Interviewer: How does a nanobody grip a surface where greasy side chains lie among acids and bases? Covering the first can mean burying the second, and a buried charge usually needs a partner. That is the problem on this DUF3783 domain-containing protein from Lachnoclostridium.

The target sequence: MKKILLFQMDNPLKVKQAIATMRLRVESIPNEKFNITIDSLINGSKEEEAPYSGEIPQGSLLLMCGLNNTEIDQVLYRLRSQKITTTYKAVLTQTNQGWNALELYKEMEKERQEIEARKNN

The starting nanobody: QVQLVESGGGLVQAGGSLRLSCAASGSSFSIGNMGWYRQAPGKERELVAAILRDGITFYADSVKGRFTISRDNAKNTVYLQMNSLKPEDTAVYYCNFVILRRTSPLVWFFDYWGKGTPVTVSS

Co-folded model of the target and the binder:
């Protein structure tokens, strides 16, 4: 299933327009669903969790689901061409599909900090 | 580590043609994406053309039909054929090489840039 999930994007319509000809589903995930697993968000689970109302992690996220390397490259070049930026760009994996957005953000920030630490050494 | 060396820039009259070349050295050229960007004085750097590792191409609207990007993986070289040049095409042209790395969950883009080759199109 090929989807792009957007978290905390200021202008999701601009993203959809930039990649419109790729025929990918683009869905914005509201903050109250940050406690729902990524797998459940993709599959349209009807199971209702209580809306999430805790702390919201910082930064925008573009999550690419089921795209091959060619499609990932095209998405990124189309966004770059339209000057659309995000804090995080990630791909769905077997490991992270069982995470919710909160867990995903924690791991993304951990990786970002490790890479930043290399730059300072 | 990738090093990029551009050539082919210069001065040309409007309506003329130039061919830019960018030779890449280092590992993994065939797994990267190549592009040309340009920056005119006082303006932001903008994408002109890109050619992805699978051969798919992208062009800025302002150059479609006039510019052609191509790559020769055996020579680790990307080319930009610029025809029907206009004074508005005057800029420094930069070669770009992008490697995509996945560190799960993140996708990282490592950009490598050439030093640039100036192009001036006189009326």
């Amino acid at each position: 299933m090929k989807k792009i999930l957007l978290f905390q994007m200021d202008n999701p319509l601009k993203v959809k327009q930039a990649i419109a000809t790729m025929r990918l589903r683009v869905e914005s995930i509201p903050n109250e669903k940050f406690n729902i697993t990524i797998d459940s968000l993709i599959n349209g689970s009807k199971e209702e969790e209580a809306p999430y109302s805790g702390e919201i992690p910082q930064g925008s996220l573009l999550l690419m689901c089921g795209l091959n390397n060619t499609e990932i490259d095209q998405v990124l070049y189309r966004l770059r061409s339209q000057k659309i930026t995000t804090t995080y760009k990630a791909v769905l994996t077997q490991t992270n599909q069982g995470w919710n957005a909160l867990e995903l953000y924690k791991e993304m920030e951990k990786e970002r900090q490790e890479i930043e630490a290399r730059k300072n050494n | 580590q990738v090093q990029l060396v551009e050539s082919g820039g210069g001065l040309v009259q409007a309506g003329g043609s130039l061919r830019l070349s960018c030779a890449a050295s280092g590992s993994s050229f065939s797994i990267g994406n190549m592009g040309w960007y340009r920056q005119a004085p006082g303006k932001e750097r903008e994408l002109v053309a890109a050619i992805l590792r699978d051969g798919i191409t992208f062009y800025a609207d302002s150059v479609k039909g006039r510019f052609t990007i191509s790559r020769d993986n055996a020579k680790n070289t990307v080319y930009l054929q610029m025809n029907s040049l206009k004074p508005e095409d005057t800029a420094v042209y930069y070669c770009n090489f992008v490697i995509l790395r996945r560190t799960s969950p993140l996708v990282w883009f490592f950009d490598y840039w050439g030093k640039g080759t100036p192009v001036t199109v006189s009326s």

Designer: The site spans helices and a neighbouring strand, met mainly by the binder's CDR loops. Numbering runs sequentially along each chain, without an antibody scheme. Every structure and binding effect here comes from computation, not experiment. Each design is compared with the parent, the best design so far.

Interviewer: What does N33R do in CDR1?

Designer: Predicted affinity decreases sharply. The binder's Asn33 hydrogen-bonds to the target's Asp73 and rests against its Tyr77. Arginine might seem a natural partner for aspartate, but the complex no longer models reliably, perhaps because the longer side chain lacks room.

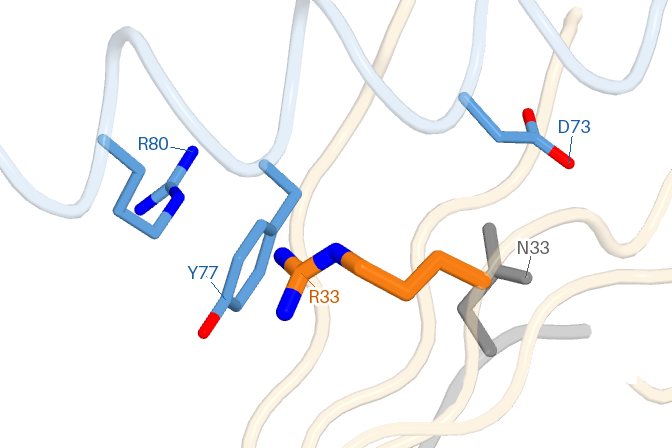
N33R near the target's Asp73, Tyr77 and Arg80, with the old side chain gray, the new one orange and target residues blue. The close-ups each come from a single predicted structure, whose polar contacts are dashed; the text counts only contacts that most of the models share.

Interviewer: And L106V with V107A, in CDR3?

Designer: The pair is predicted to boost binding, and becomes the parent. Val106 keeps the target's Met108 and Glu111 but leaves Tyr88. Ala107 keeps Val91, giving up Ala90 and a backbone hydrogen bond to Lys89. Those losses don't explain the gain; smaller side chains may let the loop settle differently, and neither substitution can be credited alone.

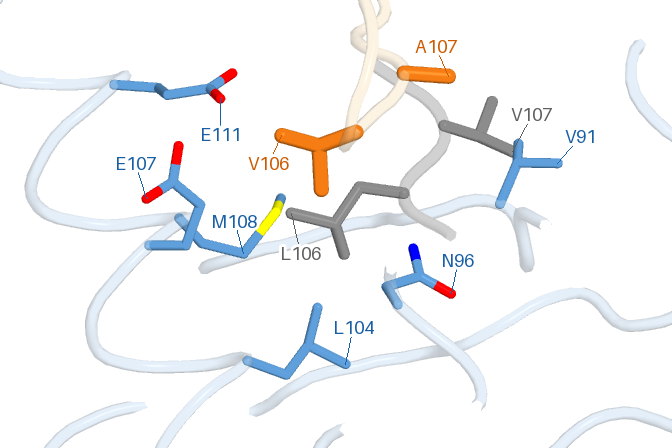
L106V and V107A near the target's Val91, Met108 and Glu111, with the old binder laid onto the new pose.

Interviewer: What about R102K, also in CDR3?

Designer: It is predicted to be tolerated, with no real change, so the parent stays. Lysine hydrogen-bonds to the target's Asn69 as arginine does, suggesting either donor will serve.

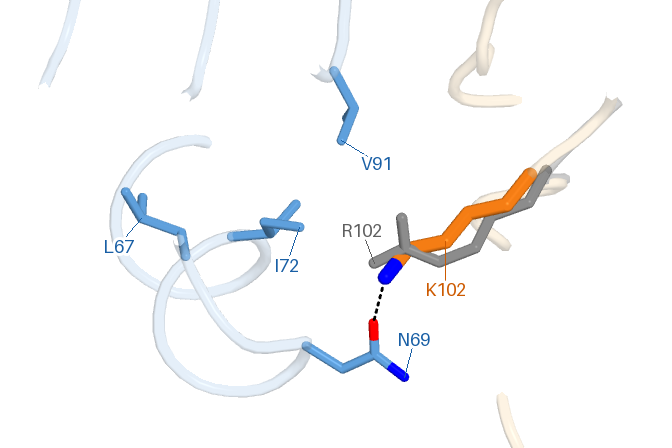
R102K beside the target's Asn69, Ile72 and Val91.

Interviewer: How does W108D fare in that loop?

Designer: It is predicted to diminish binding. The binder's Trp108 lies along a target helix, covering Met108, Glu111, Arg112 and Ile115 and hydrogen-bonding to Glu111. Aspartate instead forms a salt bridge with Lys89, while the binder's Pro105 loses its contacts with Thr93, Thr95 and Trp99. The new charge pair apparently cannot replace a broad ring.

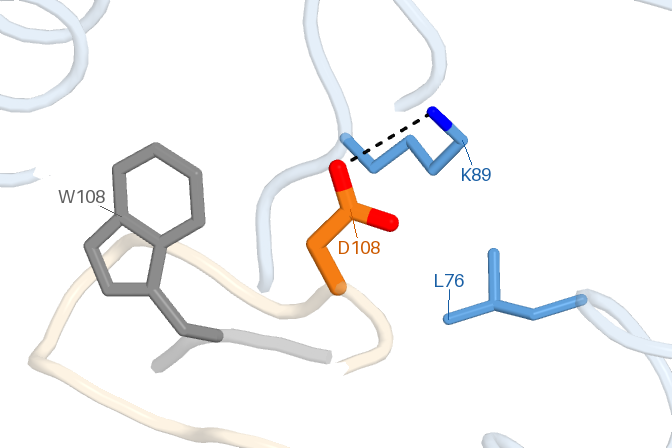
W108D with the target's Leu76 and Lys89, the old binder laid onto the new pose.

Interviewer: And its neighbour, F109T?

Designer: That is predicted to be severely damaging. The binder's Phe109 nestles among the target's Met64, Ile72, Leu76 and Lys89, a largely hydrocarbon setting. With threonine, no dependable binding arrangement emerges, plausibly because it is too small and polar to fill the space.

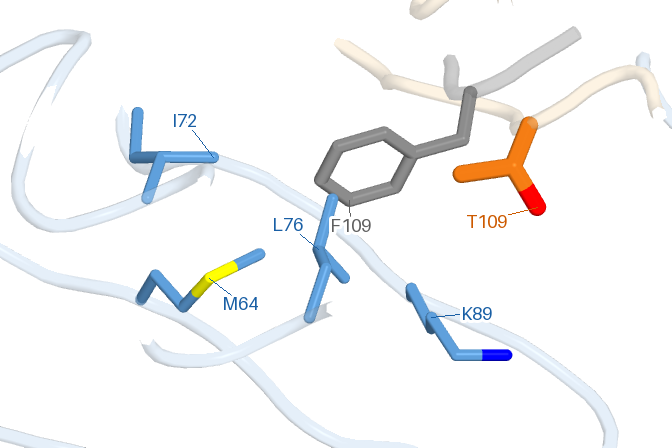
F109T among the target's Met64, Ile72, Leu76 and Lys89.

Interviewer: What happens with A107S?

Designer: Predicted affinity is essentially unchanged, and the alanine stays. Both residues touch the target's Val91, and serine's hydroxyl finds no evident partner.

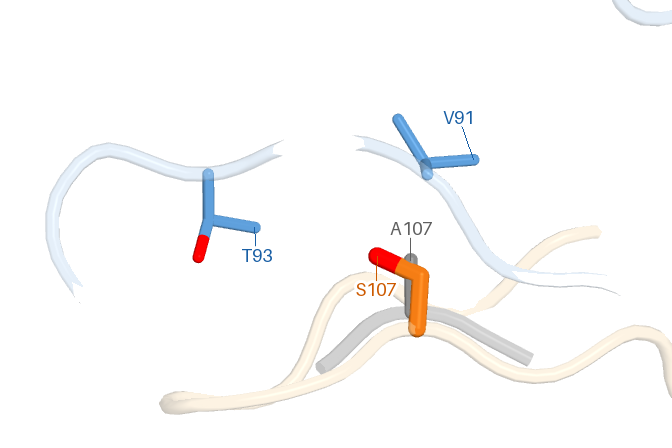
A107S beside the target's Val91 and Thr93.

Interviewer: Take R53W in CDR2 together with D111E in CDR3.

Designer: Predicted affinity decreases steeply. In the parent, Arg53 touches the target's Asn69 and pairs with Asp73, while Asp111 pairs with the target's Arg80. Tryptophan swaps charge for bulk, and glutamate lengthens the acid. The model cannot place this binder with confidence, and either change could be responsible.

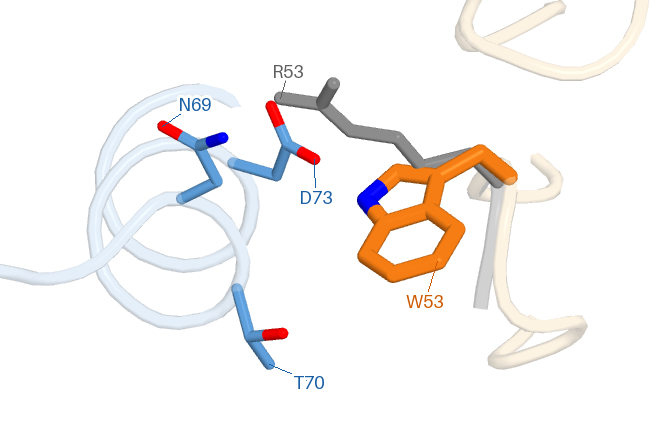
R53W near the target's Asn69, Thr70 and Asp73, with the variant laid onto the earlier design's pose.

Interviewer: And R53K with F58M, both in CDR2?

Designer: Together they are predicted to diminish binding greatly. Lysine preserves the charge facing the target's Asp73, while methionine replaces a ring lying against its Tyr77 and Arg78. Losing that flat surface may matter, but the docking becomes uncertain and the two effects cannot be separated.

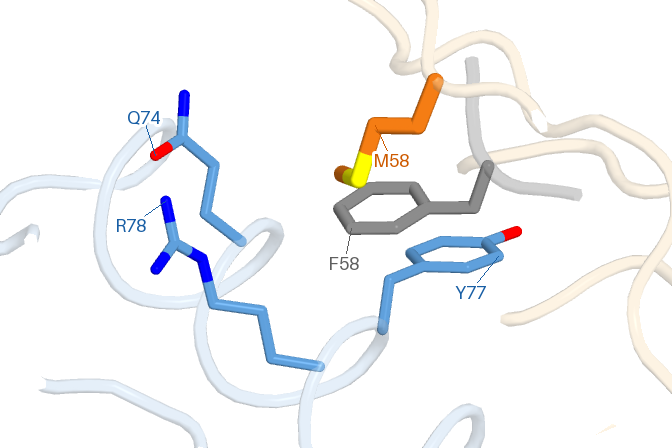
F58M near the target's Gln74, Tyr77 and Arg78.

Interviewer: What does R53L do alone?

Designer: It is predicted to be tolerated, without displacing the parent. The salt bridge goes, but leucine touches the target's Asn69 and Asp73, with a backbone hydrogen bond to the latter. The binder's Asn96 also gains a hydrogen bond to Arg80. Positive charge at position 53 therefore seems dispensable.

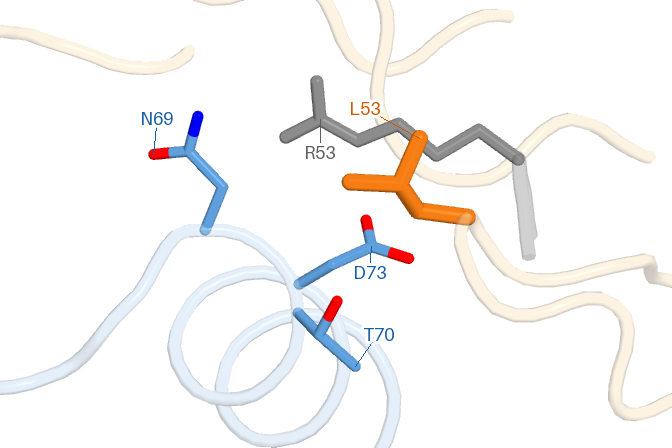
R53L beside the target's Asn69, Thr70 and Asp73.

Interviewer: How about L52E in CDR2 with F109H?

Designer: This design is predicted to be highly damaging. The binder's Leu52 rests on the target's Asp73, Gln74 and Tyr77, so glutamate would put an acid beside an acid. Histidine would bring polarity into Phe109's greasy surroundings. Either could explain why no trustworthy complex results.

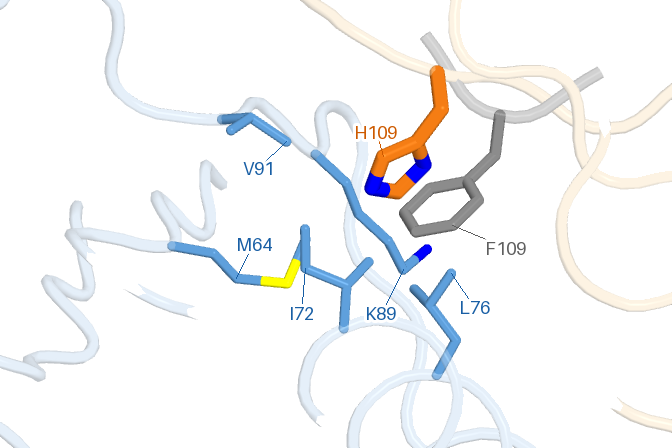
F109H among the target's Met64, Ile72, Leu76, Lys89 and Val91.

Interviewer: And L52Y by itself?

Designer: Predicted affinity decreases markedly, and the binder's position is unresolved. Leucine fits against the target helix at Asp73, Gln74 and Tyr77. Tyrosine is bulkier and carries a hydroxyl, so I infer that this spot prefers a compact nonpolar side chain.

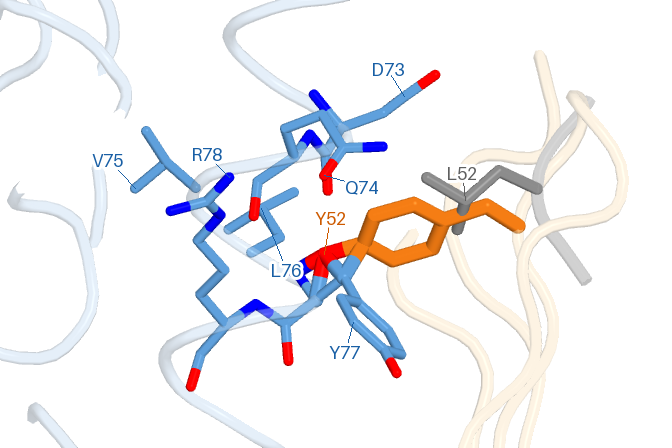
L52Y against the target's helix from Asp73 to Arg78.

Interviewer: What of R53K combined with R102D?

Designer: The combination is predicted to diminish binding drastically, leaving no credible arrangement. Aspartate is short and cannot donate a side-chain hydrogen bond to the target's Asn69 as arginine or lysine can. But R53K appears in both this design and the damaging F58M pair, never alone, so it remains a suspect too.

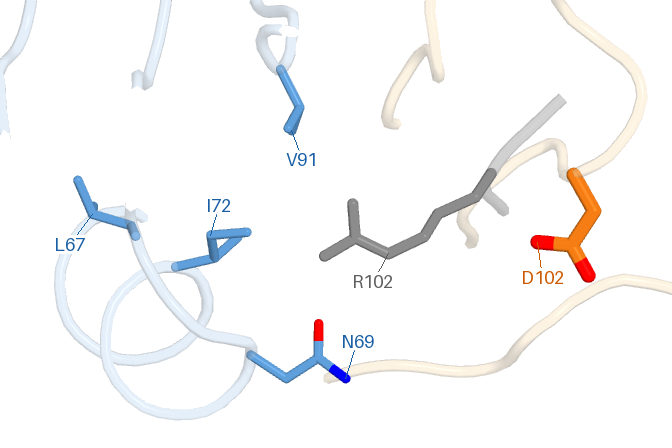
R102D near the target's Asn69, Ile72 and Val91.

Interviewer: What follows from D54G in CDR2?

Designer: It is predicted to be neutral, and is not kept. The parent's Asp54 only grazes the target's Thr70, and glycine makes no lasting contact. This side chain seems to contribute little.

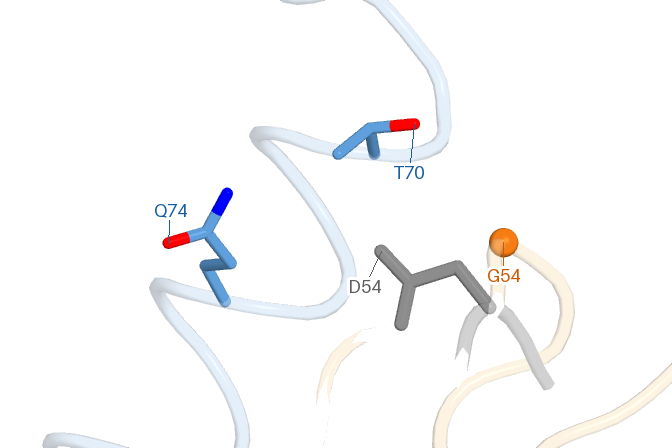
D54G near the target's Thr70 and Gln74.

Interviewer: And W108V with F109L?

Designer: Predicted affinity decreases. Val108 abandons the helix that tryptophan covers and merely brushes the target's Leu76. Leu109 keeps Leu76 but trades Met64, Ile72 and Lys89 for Tyr77 and Arg80. Both replacements are hydrophobic, so size and shape probably matter here, though the loss belongs to the pair.

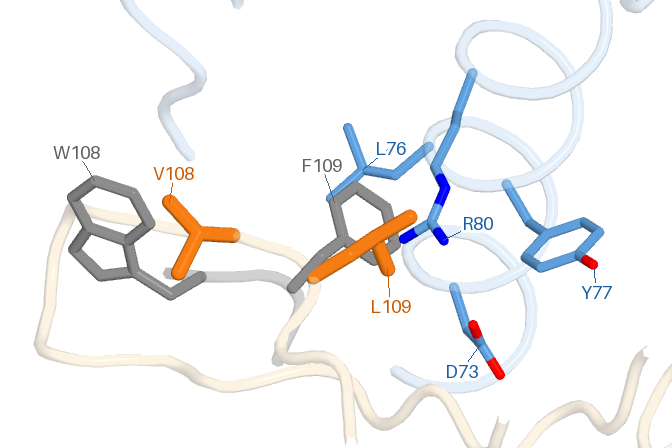
F109L and W108V near the target's Asp73, Leu76, Tyr77 and Arg80, with the old binder laid onto the new pose.

Interviewer: What about the adjacent F110V?

Designer: It is predicted to be advantageous, and is carried forward. Valine touches the target's Ile115 just as phenylalanine does. Meanwhile the binder's Trp108 loses its hydrogen bond to Glu111, and its Arg101 approaches the like-charged Arg118. These contacts don't account for the improvement.

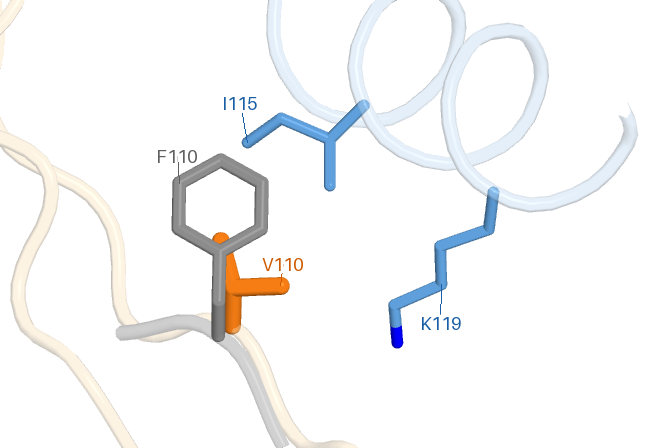
F110V beside the target's Ile115 and Lys119.

Interviewer: How do V98E and P105R fare in CDR3?

Designer: Predicted affinity increases substantially, making this the parent. Val98 only skims the target's Leu76, Tyr77 and Arg80, whereas Glu98 lies against Leu76 and forms salt bridges with Arg80 and Lys89. Arg105 gives up proline's contacts with Thr93 and Thr95, keeps those with the target's Asn96 and Trp99, and adds a salt bridge to Glu107. Each new charge meets its opposite, a likely reason for the gain, though their shares are unknown.

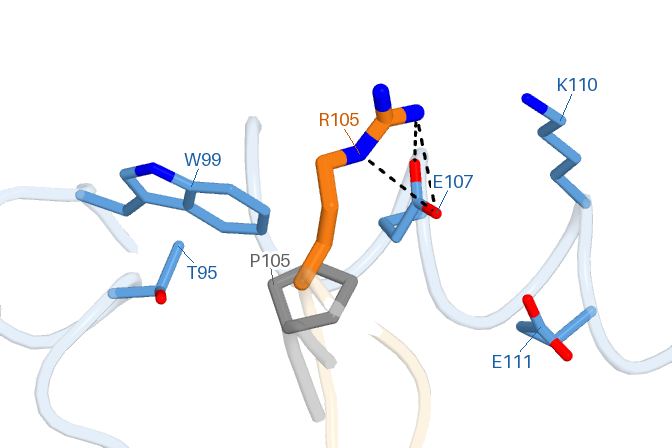
P105R near the target's Thr95, Trp99, Glu107 and Glu111.

Interviewer: And N33G, back in CDR1?

Designer: It is predicted to be strongly damaging. In this parent, Asn33 touches the target's Asp73 and hydrogen-bonds to its backbone. Glycine loses that hold and has only a faint contact with Arg80; the binder's Glu44 also loses its salt bridge to Lys83. Since arginine also fares badly, the position seems to need asparagine's modest size and hydrogen bonding.

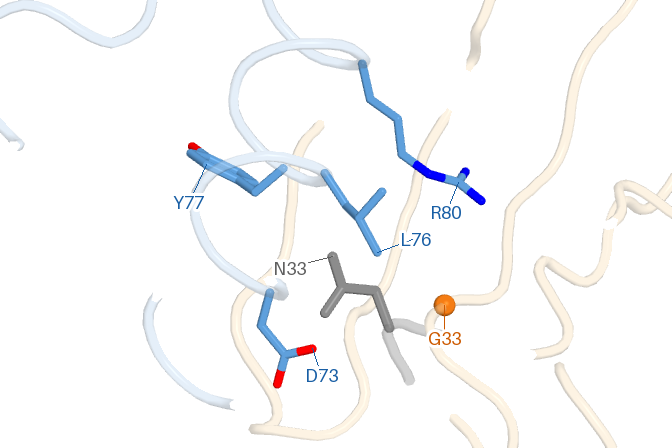
N33G near the target's Asp73, Leu76, Tyr77 and Arg80.

Interviewer: Which design comes out best overall?

Designer: The one carrying V98E, P105R, L106V, V107A and F110V. Its interface is modelled with confidence, and its predicted affinity is far above the starting nanobody's.

Its sequence: QVQLVESGGGLVQAGGSLRLSCAASGSSFSIGNMGWYRQAPGKERELVAAILRDGITFYADSVKGRFTISRDNAKNTVYLQMNSLKPEDTAVYYCNFEILRRTSRVAWFVDYWGKGTPVTVSS

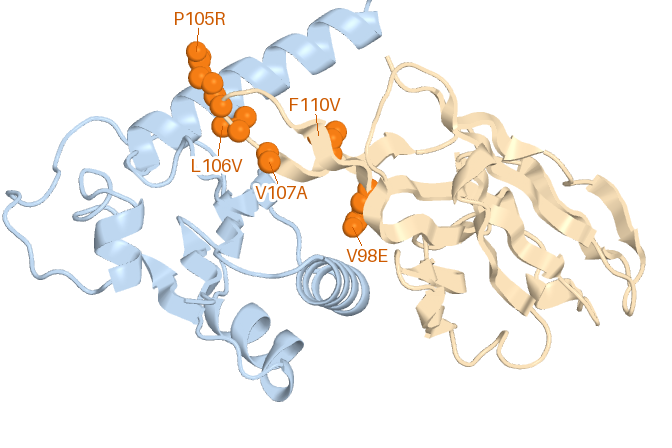
The whole final complex, with the target pale blue, the binder pale orange and side chains that differ from the start as orange spheres.

Interviewer: So what does this target want from a binder?

Designer: The predictions favor large aromatics in CDR3: Trp108 against the target's Tyr88, Ala90 and the helix bearing Ile115, and Phe109 against Ile72, Leu76 and Val91. Small residues at binder positions 106, 107 and 110 suit this arrangement, with the backbones of Ala107 and Phe109 hydrogen-bonding to the target strand at Val91 and Lys89.

They also favor matched charges: the binder's Glu98 and Asp111 facing Arg80 and Lys89, and its Arg105 facing Glu107. On the helix carrying the target's Asp73 and Tyr77, they favor keeping Asn33 and a compact, nonpolar Leu52. There is more freedom at the binder's position 54, at 53, which accepts leucine, and at 102, which accepts lysine.

They argue against shrinking the aromatics at 108 and 109 or making them polar, putting tyrosine at 52, and either enlarging or removing the side chain at 33.